Scientist: The target is chloramphenicol acetyltransferase from Mesorhizobium, possibly a single domain of it, and the binder is a nanobody. Both chains are numbered sequentially.

Target sequence: MNPINSSGSYAPLEQSYLREEKLRDAGFRFFGNNVRISDTCTIVGVDNINIGDDVTIDSGTVLNCNSGSITIGNFVHIASACYLNGAGTIVLGDFCNLDSGTCIYSATDDYLGETLTDPTSPEEELDGVKCAPVQLGKHVITGAGAVILPGCRIGEGSSIGAMSLVTKDLDGWGVFSGVPAKRLKDRSRALLELERLLLCRE

Starting nanobody: DVQLQASGGGSVQAGGSLRLSCVASQNLSYNYVVGWYRQVPGSQRERVALIFLGRTRYAGSVEGRFTISRDNAKNSIYLQMNNLKPEDSAVYYCRAENFRDYWGQGTQVTVSS

The two are predicted to dock like this:
């Protein structure tokens, strides 16, 4: 219960989430139970967006889906200031965790193109827009500021280090980092038992 | 590529039932949005029923009368249509959407008064 009239709303410096009533009326193609979306998020093309259960999307995150789609599974956390371009379609599997500032581009025209308008650059290079799907398997995590380019399939369980640039498919159950991201080591599968316990609690 | 084969259409009297089937040529991952659309000549395709992660959504005009289901073992999507009305007459198309957008060829449903 939100006693808005008596308390004068929320704490002035804390993040607040859209009310469930507003989410139901926003026009998402699907949204499940226990979905929390910060009221400072920018969401374009809501009718192209599918959200499962137990999803949190934090402040300043942008979901740009004028075309294509963005499909988010269950138990996904998208931290603050992320940017997702769904024009080439983005799929996030269950239990994905995107740390603050993560960018996922399924089309290159939205990635820094507006900020890289240099009159000395050849137009053919700027017209080299790539529109291709990005898929994250279950349990994919990104560190802060990671960037994923169009056409990348990120295998289940991949861990992507902070500020890494993903330019190619990543095999699952690895720790990847760098510009471009490369496999550093294997990632433990222990979290699969925790997933099993969580799903069996009901 | 995935191919979707729709079937089960036909002619029925108002109040009757039909069951549409759509078979995918490959196993579809769990997080596809799958479902049925319909189109009357001269109109845009409209959403009829969708499934995503075990949840269903229905157009208001068919809620309570139609039931969508998915059988992953058979790579199949079904639409059980009960209490059919003349306004349900259309070509019905199945769709599966994830990172690619696949459409079946359609199956005609005709409901006579």
């Amino acid at each position: 219960m939100n006693p808005i009239n008596s308390s004068g709303s929320y704490a002035p410096l804390e993040q607040s989430y859209l009310r469930e009533e507003k989410l139901r009326d926003a026009g998402f193609r699907f949204f499940g139970n226990n979905v929390r979306i910060s009221d400072t998020c920018t969401i374009v093309g809501v009718d192209n967006i599918n959200i499962g259960d137990d999803v949190t999307i934090d402040s300043g995150t942008v979901l740009n889906c004028n075309s294509g789609s963005i499909t988010i599974g269950n138990f996904v956390h998208i931290a603050s200031a992320c940017y997702l371009n769904g024009a080439g379609t983005i799929v996030l599997g269950d239990f994905c965790n995107l740390d603050s500032g993560t960018c996922i581009y399924s089309a290159t025209d939205d990635y820094l193109g507006e900020t890289l308008t240099d009159p000395t650059s050849p137009e053919e290079e700027l017209d080299g827009v790539k529109c291709a799907p990005v898929q994250l398997g279950k349990h994919v995590i990104t560190g802060a500021g990671a960037v994923i380019l169009p056409g990348c399939r990120i295998g289940e369980g991949s861990s992507i280090g902070a500020m890494s640039l993903v330019t190619k498919d990543l095999d699952g159950w690895g720790v990847f980092s760098g510009v471009p991201a490369k496999r550093l080591k294997d990632r433990s599968r222990a979290l699969l038992e925790l997933e099993r316990l969580l799903l069996c609690r009901e | 590529d995935v191919q979707l084969q729709a079937s089960g259409g036909g002619s029925v009297q108002a109040g009757g039932s039909l069951r549409l089937s759509c078979v995918a040529s490959q196993n579809l991952s769990y997080n596809y949005v799958v479902g049925w659309y319909r189109q009357v000549p001269g109109s845009q395709r409209e959403r009829v029923a969708l499934i995503f992660l075990g949840r269903t959504r229905y157009a208001g005009s068919v809620e309570g009368r139609f039931t969508i289901s998915r059988d992953n073992a058979k790579n199949s999507i079904y639409l059980q249509m009960n209490n059919l009305k003349p306004e349900d007459s259309a070509v019905y198309y199945c769709r599966a959407e994830n990172f690619r957008d696949y459409w079946g060829q359609g199956t005609q449903v005709t409901v006579s008064s």

Every structure and binding outcome we discuss comes from a structure prediction model, not from an experiment.

The first variant carries two substitutions, L50F in CDR2 and F99L in CDR3. What do the old residues do?

Colleague: In the starting design, our reference, L50 packs against the target's R29 and F30, while F99 sits against the target's P133 and Q135. With both replaced, the variant is far less likely to bind, by the model. F50 keeps F30 but loses R29, and L99 adds V91 to its old neighbors. The lost R29 packing may matter, but the two changes came together, so neither can be blamed alone. The reference stays as it is.

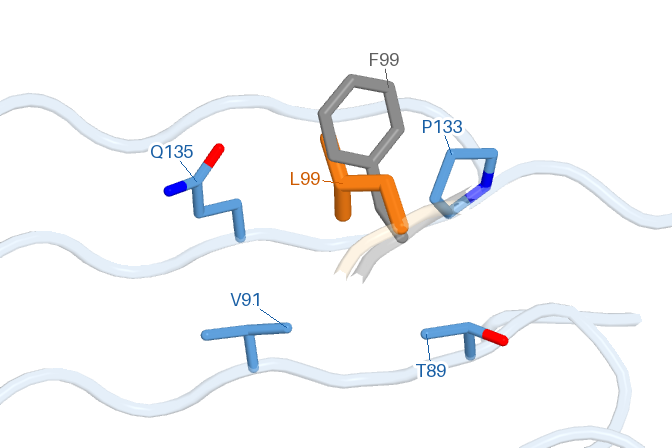
F99L on the nanobody, with the old side chain in gray, the new one in orange and the target's T89, V91, P133 and Q135 in blue. In every panel, a dashed line is a polar contact in that particular model; the discussion ignores those that don't recur across predictions.

Scientist: Next, V33Y in CDR1 together with R57W in CDR2. V33 packs on the target's N50, and R57 lies against the target's F30. Two small or flexible contacts become two large aromatics. How does that fare?

Colleague: It is inferior by the score, and by a wide margin, so the reference is unchanged. The model doesn't settle on a placement it trusts, which leaves no new contacts to interpret. Added bulk may be hard to fit here, but the pair can't be separated.

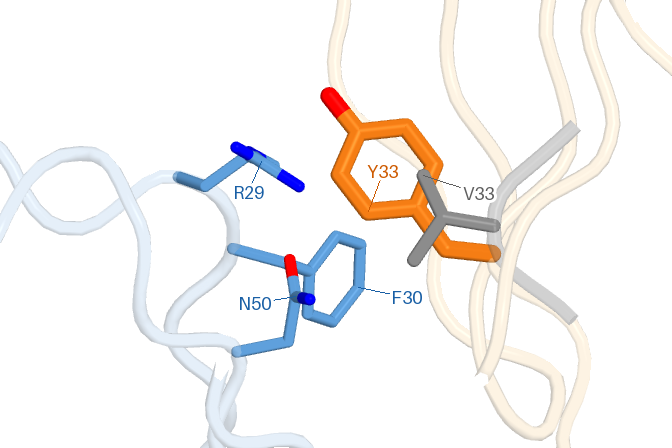
V33Y on the nanobody, near the target's R29, F30 and N50.

Scientist: Now a single substitution in CDR2, F52M. What does F52 touch?

Colleague: It packs on four target residues, F30, N50, I51 and T71, more than any other side chain in the starting nanobody. The variant is predicted to be strongly deleterious, and F52 stays. Again there is no reliable pose, so the contacts can't show why. A plausible reading is that flexible methionine is a poor stand-in for a flat, rigid aromatic ring.

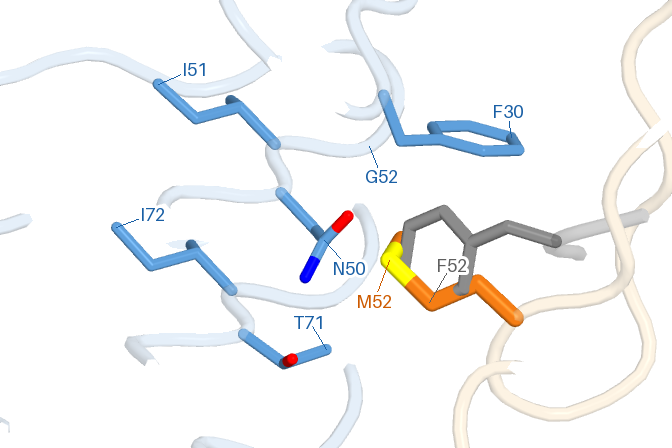
F52M on the nanobody, with the target's F30, N50, I51 and T71 among the residues drawn.

Scientist: What if position 52 stays aromatic but gets larger, with F52W?

Colleague: That variant is predicted to bind more weakly than the reference, though it doesn't collapse as the methionine version does. W52 holds all four of the old target contacts and adds G52. Elsewhere, the nanobody's Y30 no longer packs on the target's D94, R55 leaves G32, and N98 leaves V91. Perhaps the larger ring costs its neighbors more than it gains. F52 remains in the reference.

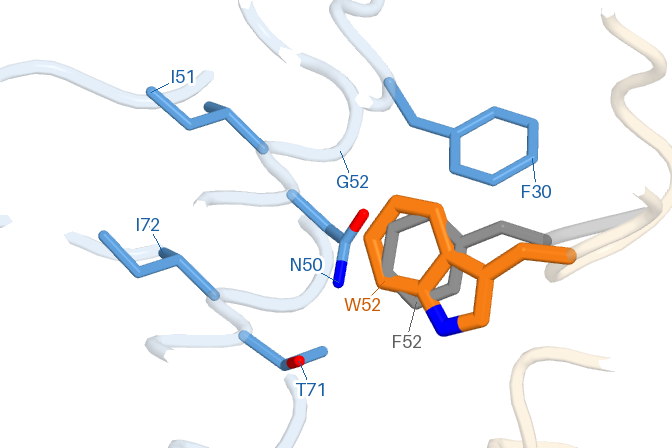
F52W on the nanobody, with the target's F30, N50, I51, G52 and T71 among the residues drawn.

Scientist: Then take F52W again, this time with L53R beside it. L53 only grazes the target's G52, G73 and N74. Does the neighbor change anything?

Colleague: It does: this variant is more likely to bind than the reference, by the model, and becomes the new reference with both substitutions. W52 makes the same contacts as before, while R53 forms a hydrogen bond with the target's N74 and a salt bridge with D94. Since F52W alone falls short, the gain depends on L53R. The likely reason is charge: a positive arginine now meets an acidic residue where leucine had little to hold.

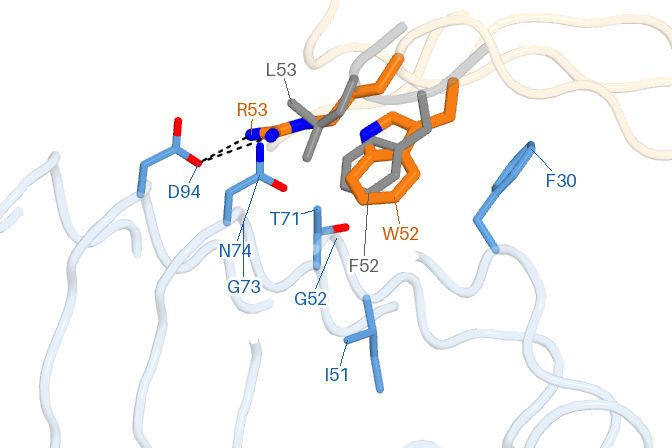
F52W and L53R on the nanobody, with the target's F30, I51, T71, N74 and D94 among the residues drawn.

Scientist: Back to CDR3, with F99V. In the current reference F99 packs only on the target's Q135. Is a smaller side chain a loss there?

Colleague: No, the variant is superior by the score, and V99 is carried forward. Small as it is, valine packs on the target's V91, P133 and Q135. A compact, branched hydrophobic side chain may simply fit this patch better than a phenyl ring.

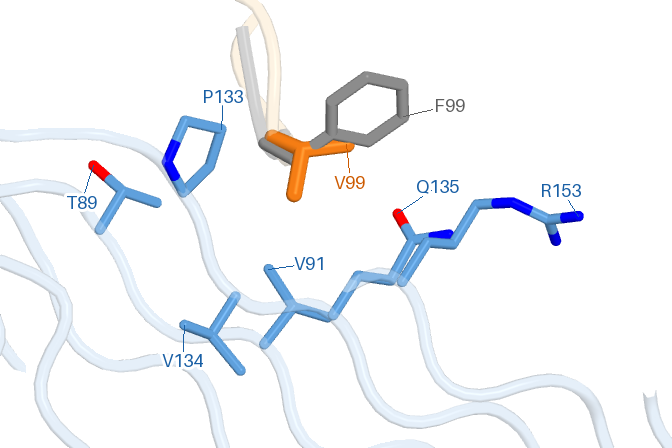
F99V on the nanobody, with the target's V91, P133 and Q135 among the residues drawn.

Scientist: Would valine also suit position 50? L50V trims a side chain that packs on the target's R29 and F30.

Colleague: This one is predicted to bind more weakly, so L50 stays. V50 still reaches F30 but not R29. The nanobody's Y37 and R47 pick up hydrogen bonds to R29, R47's being to its backbone, yet these don't rescue the score. The shorter side chain probably covers too little of the surface.

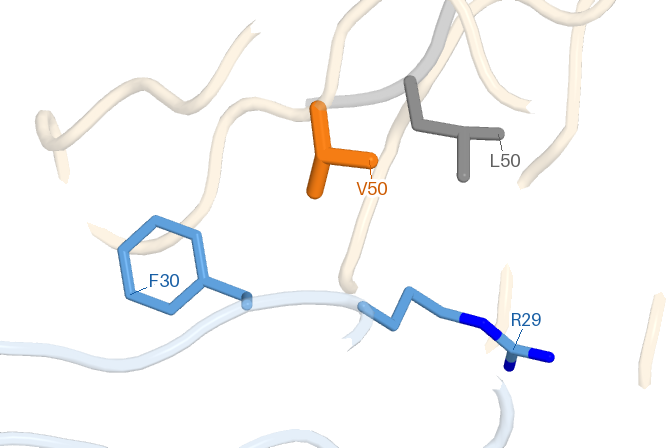
L50V on the nanobody, beside the target's R29 and F30.

Scientist: Another pair: V33I in CDR1 and R53K in CDR2. V33 now packs on the target's R29, and R53 has its hydrogen bond to N74 and its salt bridge to D94.

Colleague: The pair is predicted to be deleterious, and the reference keeps V33 and R53. I33 actually touches more of the target, namely R29, F30 and N50. K53 preserves the salt bridge to D94 but drops the bond to N74. That lost bond is the visible deficit, though a harmful effect of I33 can't be excluded.

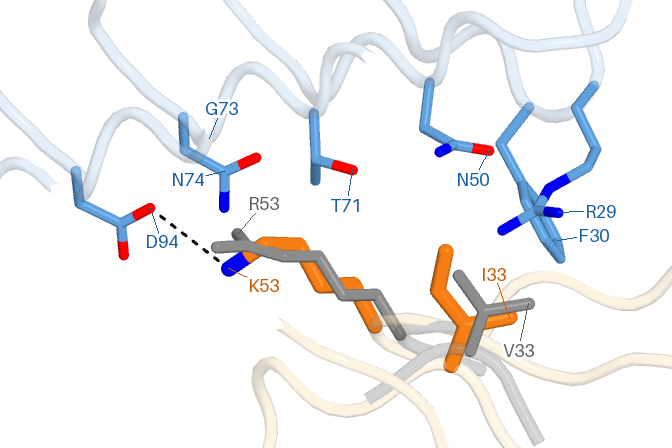
V33I and R53K on the nanobody, with the target's R29, F30, N50, N74 and D94 among the residues drawn.

Scientist: Consider R57K in CDR2. The R57 side chain hydrogen-bonds to the backbone of the target's R29 and packs on F30. Can lysine replace it?

Colleague: By the model it is about as likely to bind as the reference, which therefore stands. K57 still packs on F30, and its hydrogen bond moves to the backbone of F28. Both residues are long and positively charged, which probably explains the even result.

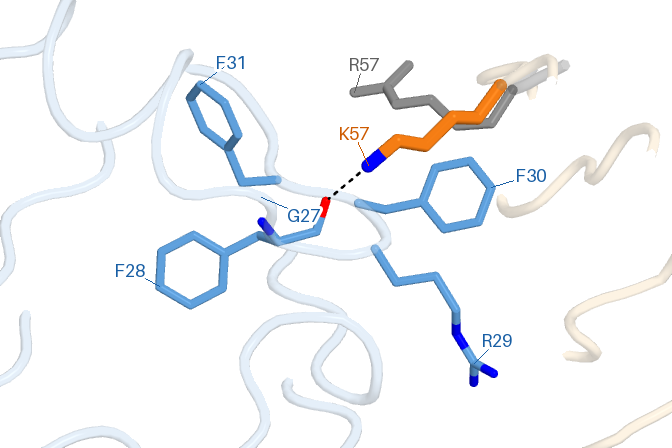
R57K on the nanobody, with the target's F28, R29 and F30 among the residues drawn.

Scientist: At position 99, V99Q swaps a hydrophobic residue for a polar one. V99 packs on the target's V91, P133 and Q135.

Colleague: The swap is inferior by the score, and V99 is kept. Q99 retains P133 and Q135 and gains hydrogen bonds to Q135 and R153, but it gives up V91. The new polar contacts apparently don't repay the lost hydrophobic one.

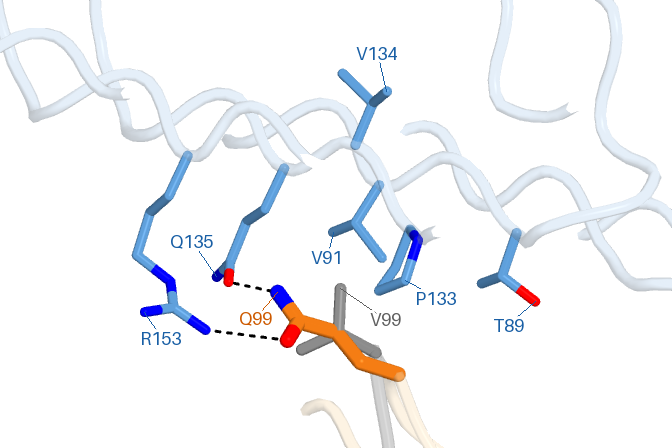
V99Q on the nanobody, with the target's V91, P133, Q135 and R153 among the residues drawn.

Scientist: And V99I, which stays hydrophobic and branched but is slightly larger?

Colleague: Predicted to be neutral, so the reference doesn't change. I99 packs on the same three target residues, V91, P133 and Q135. The similar shape and greasiness of the two side chains fit that result.

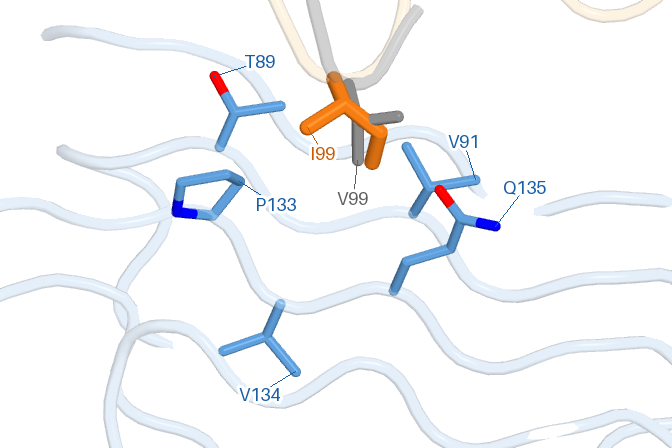
V99I on the nanobody, with the target's V91, P133 and Q135 among the residues drawn.

Scientist: R95 in CDR3 sits near the target's R29, positive beside positive. What does R95K do?

Colleague: Very little: binding is predicted to be about as tight as before, and R95 stays. K95 makes no lasting contact with the target. Arginine had no favorable contact here to lose, so an even outcome is unsurprising.

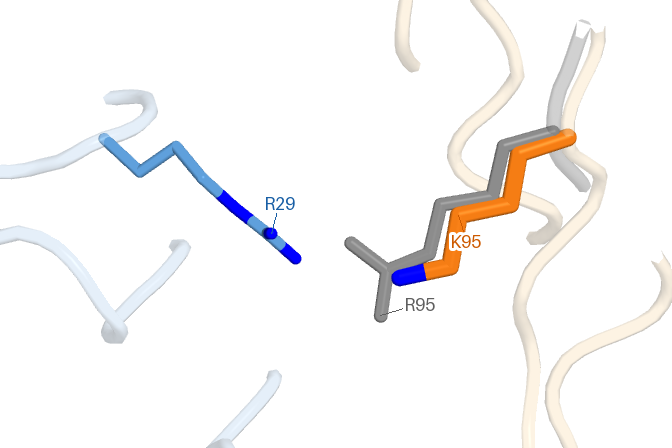
R95K on the nanobody, near the target's R29.

Scientist: A harsher test of position 57, then. R57G removes the side chain that bonds to the backbone of the target's R29 and packs on F30.

Colleague: Even so, the model sees no real difference, and the reference keeps R57. G57 hardly meets F30 at all. The arginine's contacts, though visible in the pose, seem to add little to the predicted binding.

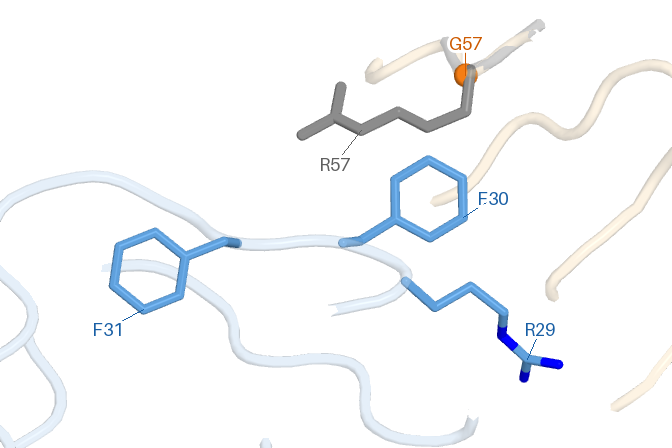
R57G on the nanobody, near the target's R29, F30 and F31.

Scientist: What about L50V and R57V together? L50 packs on the target's R29 and F30, and R57 has the contacts you just described.

Colleague: This variant is less likely to bind, by the model, and neither substitution is adopted. V50 and V57 both pack on F30, but V50 misses R29 and V57 makes no hydrogen bond. R53 also loses its bond to N74. L50V lowers the score by itself, so it may account for much of this, but R57V was not tried alone.

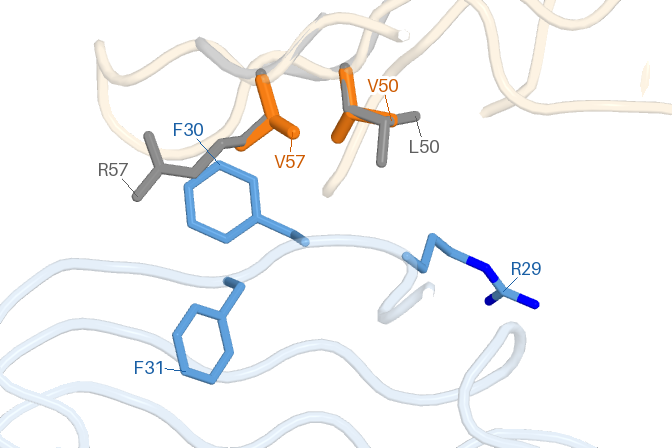
L50V and R57V on the nanobody, with the old binder laid onto the new pose, near the target's R29, F30 and F31.

Scientist: Now N98Y in CDR3. N98 only brushes the target's T89 and V91. Does a large aromatic help or get in the way?

Colleague: It helps: the variant is predicted to bind more tightly, and Y98 joins the reference. Y98 packs firmly on V91, while the neighboring V99 lets go of that residue and keeps P133 and Q135. An aromatic ring likely covers hydrophobic V91 better than a small polar side chain can.

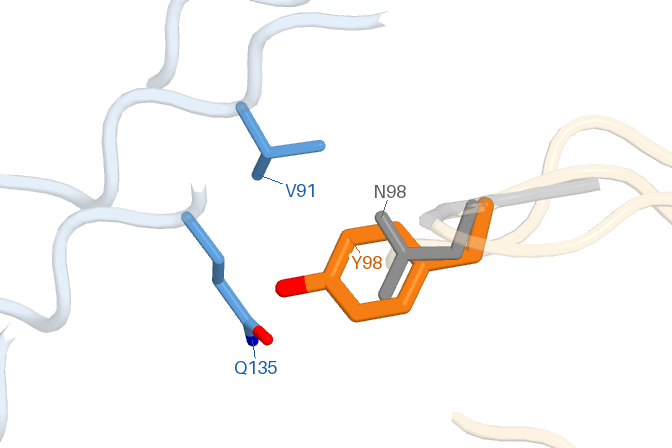
N98Y on the nanobody, beside the target's V91 and Q135.

Scientist: Next, R57Y with E97D. R57 now bonds to the backbones of the target's F28 and R29 and packs on F30. In CDR3, E97 forms a salt bridge with R29 and a hydrogen bond with S69.

Colleague: The pair is far inferior by the score, so both old residues remain. Y57 packs on F30 without the backbone bonds, and D97 holds the salt bridge but loses S69. Aspartate's shorter side chain is a reasonable suspect, because position 57 tolerated even glycine. Still, the tyrosine could be at fault, and nothing here separates them.

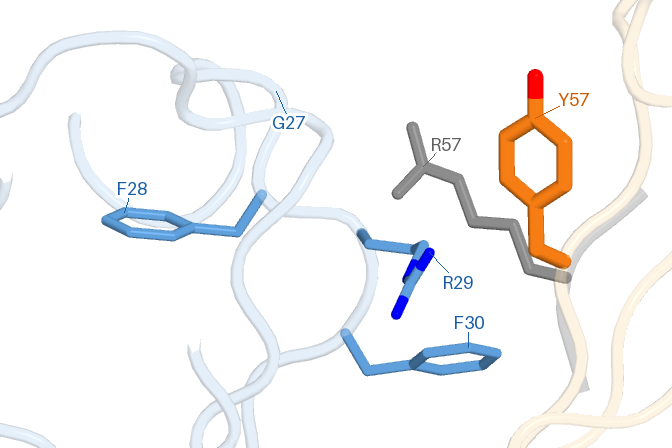
R57Y on the nanobody, with the target's F28, R29 and F30 among the residues drawn.

Scientist: T56I, also in CDR2, makes a residue at the edge of the target's F30 more hydrophobic. Is that useful?

Colleague: It is predicted to be neutral, and T56 stays. Isoleucine, like threonine, only skims F30, so the extra hydrophobic surface has little to work on.

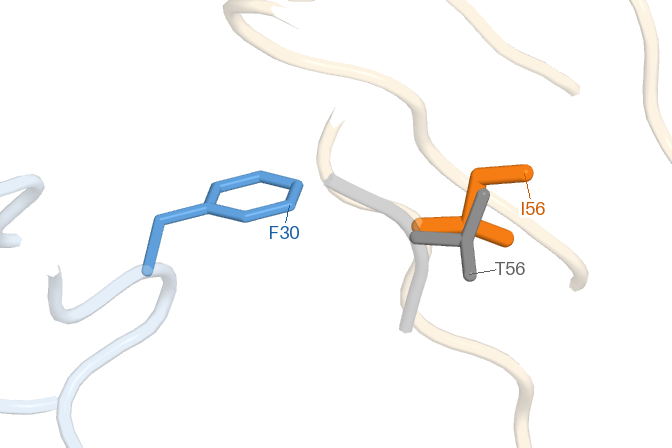
T56I on the nanobody, near the target's F30.

Scientist: And R55M? R55 packs on the target's F30 and has a salt bridge with D53.

Colleague: The score hardly moves, so R55 is retained. M55 gives up the salt bridge but packs on F30, F31 and G32. The added packing may offset the lost charge pairing.

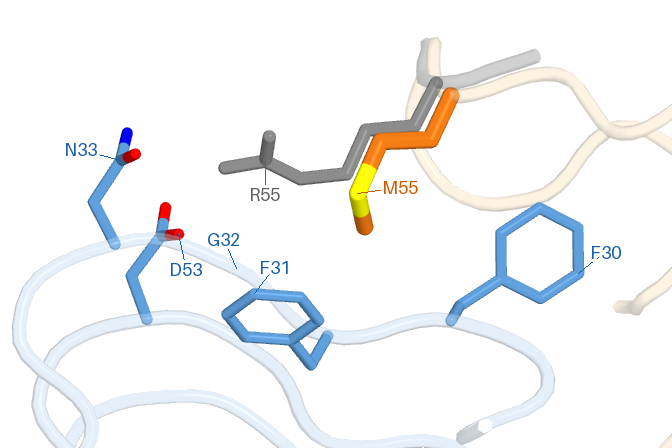
R55M on the nanobody, with the target's F30, F31, G32 and D53 among the residues drawn.

Scientist: So which design stands as the overall best?

Colleague: The one carrying F52W, L53R, F99V and N98Y. By the model it is far more likely to bind than the starting nanobody.

Final nanobody: DVQLQASGGGSVQAGGSLRLSCVASQNLSYNYVVGWYRQVPGSQRERVALIWRGRTRYAGSVEGRFTISRDNAKNSIYLQMNNLKPEDSAVYYCRAEYVRDYWGQGTQVTVSS

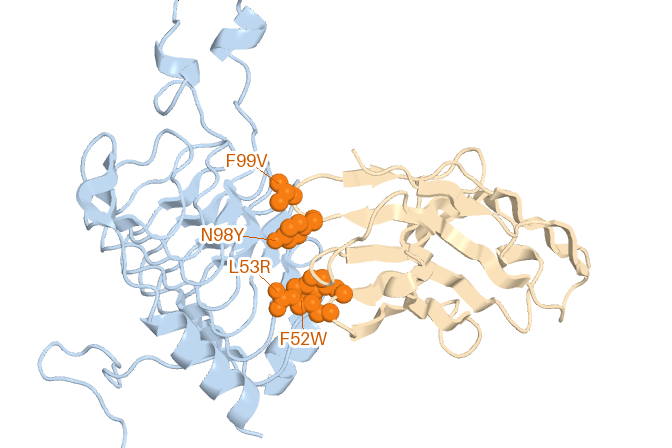
The whole final complex, with the target in pale blue, the nanobody in pale orange and the side chains that differ from the start as orange spheres.

Scientist: What do the predictions favor in a binder for this target?

Colleague: They favor a large aromatic at position 52, set against the target's F30, N50, I51 and T71. Methionine fails badly there. Tryptophan pays off only alongside R53, and phenylalanine was never retested beside that arginine.

Position 53 favors arginine, which reaches D94 and N74. Lysine looks weaker, but it was tried only with V33I. Position 50 favors leucine, long enough to pack on both R29 and F30; valine falls short.

In CDR3, position 99 favors a compact, branched hydrophobic residue, valine or isoleucine, over phenylalanine or polar glutamine. Leucine was tested only in a pair. Position 98 favors tyrosine over asparagine, against V91. Glutamate at 97 looks worth keeping for R29 and S69, though its one replacement came with another change.

Positions 55, 56, 57 and 95 tolerate the single substitutions tried, so their contacts are weak guides. Large aromatics at 57 appear only in failed pairs, as do both replacements of V33, so caution is sensible there. Above all, avoid trading a well-packed hydrophobic contact for a polar one, and don't assume that more contacts mean a better prediction.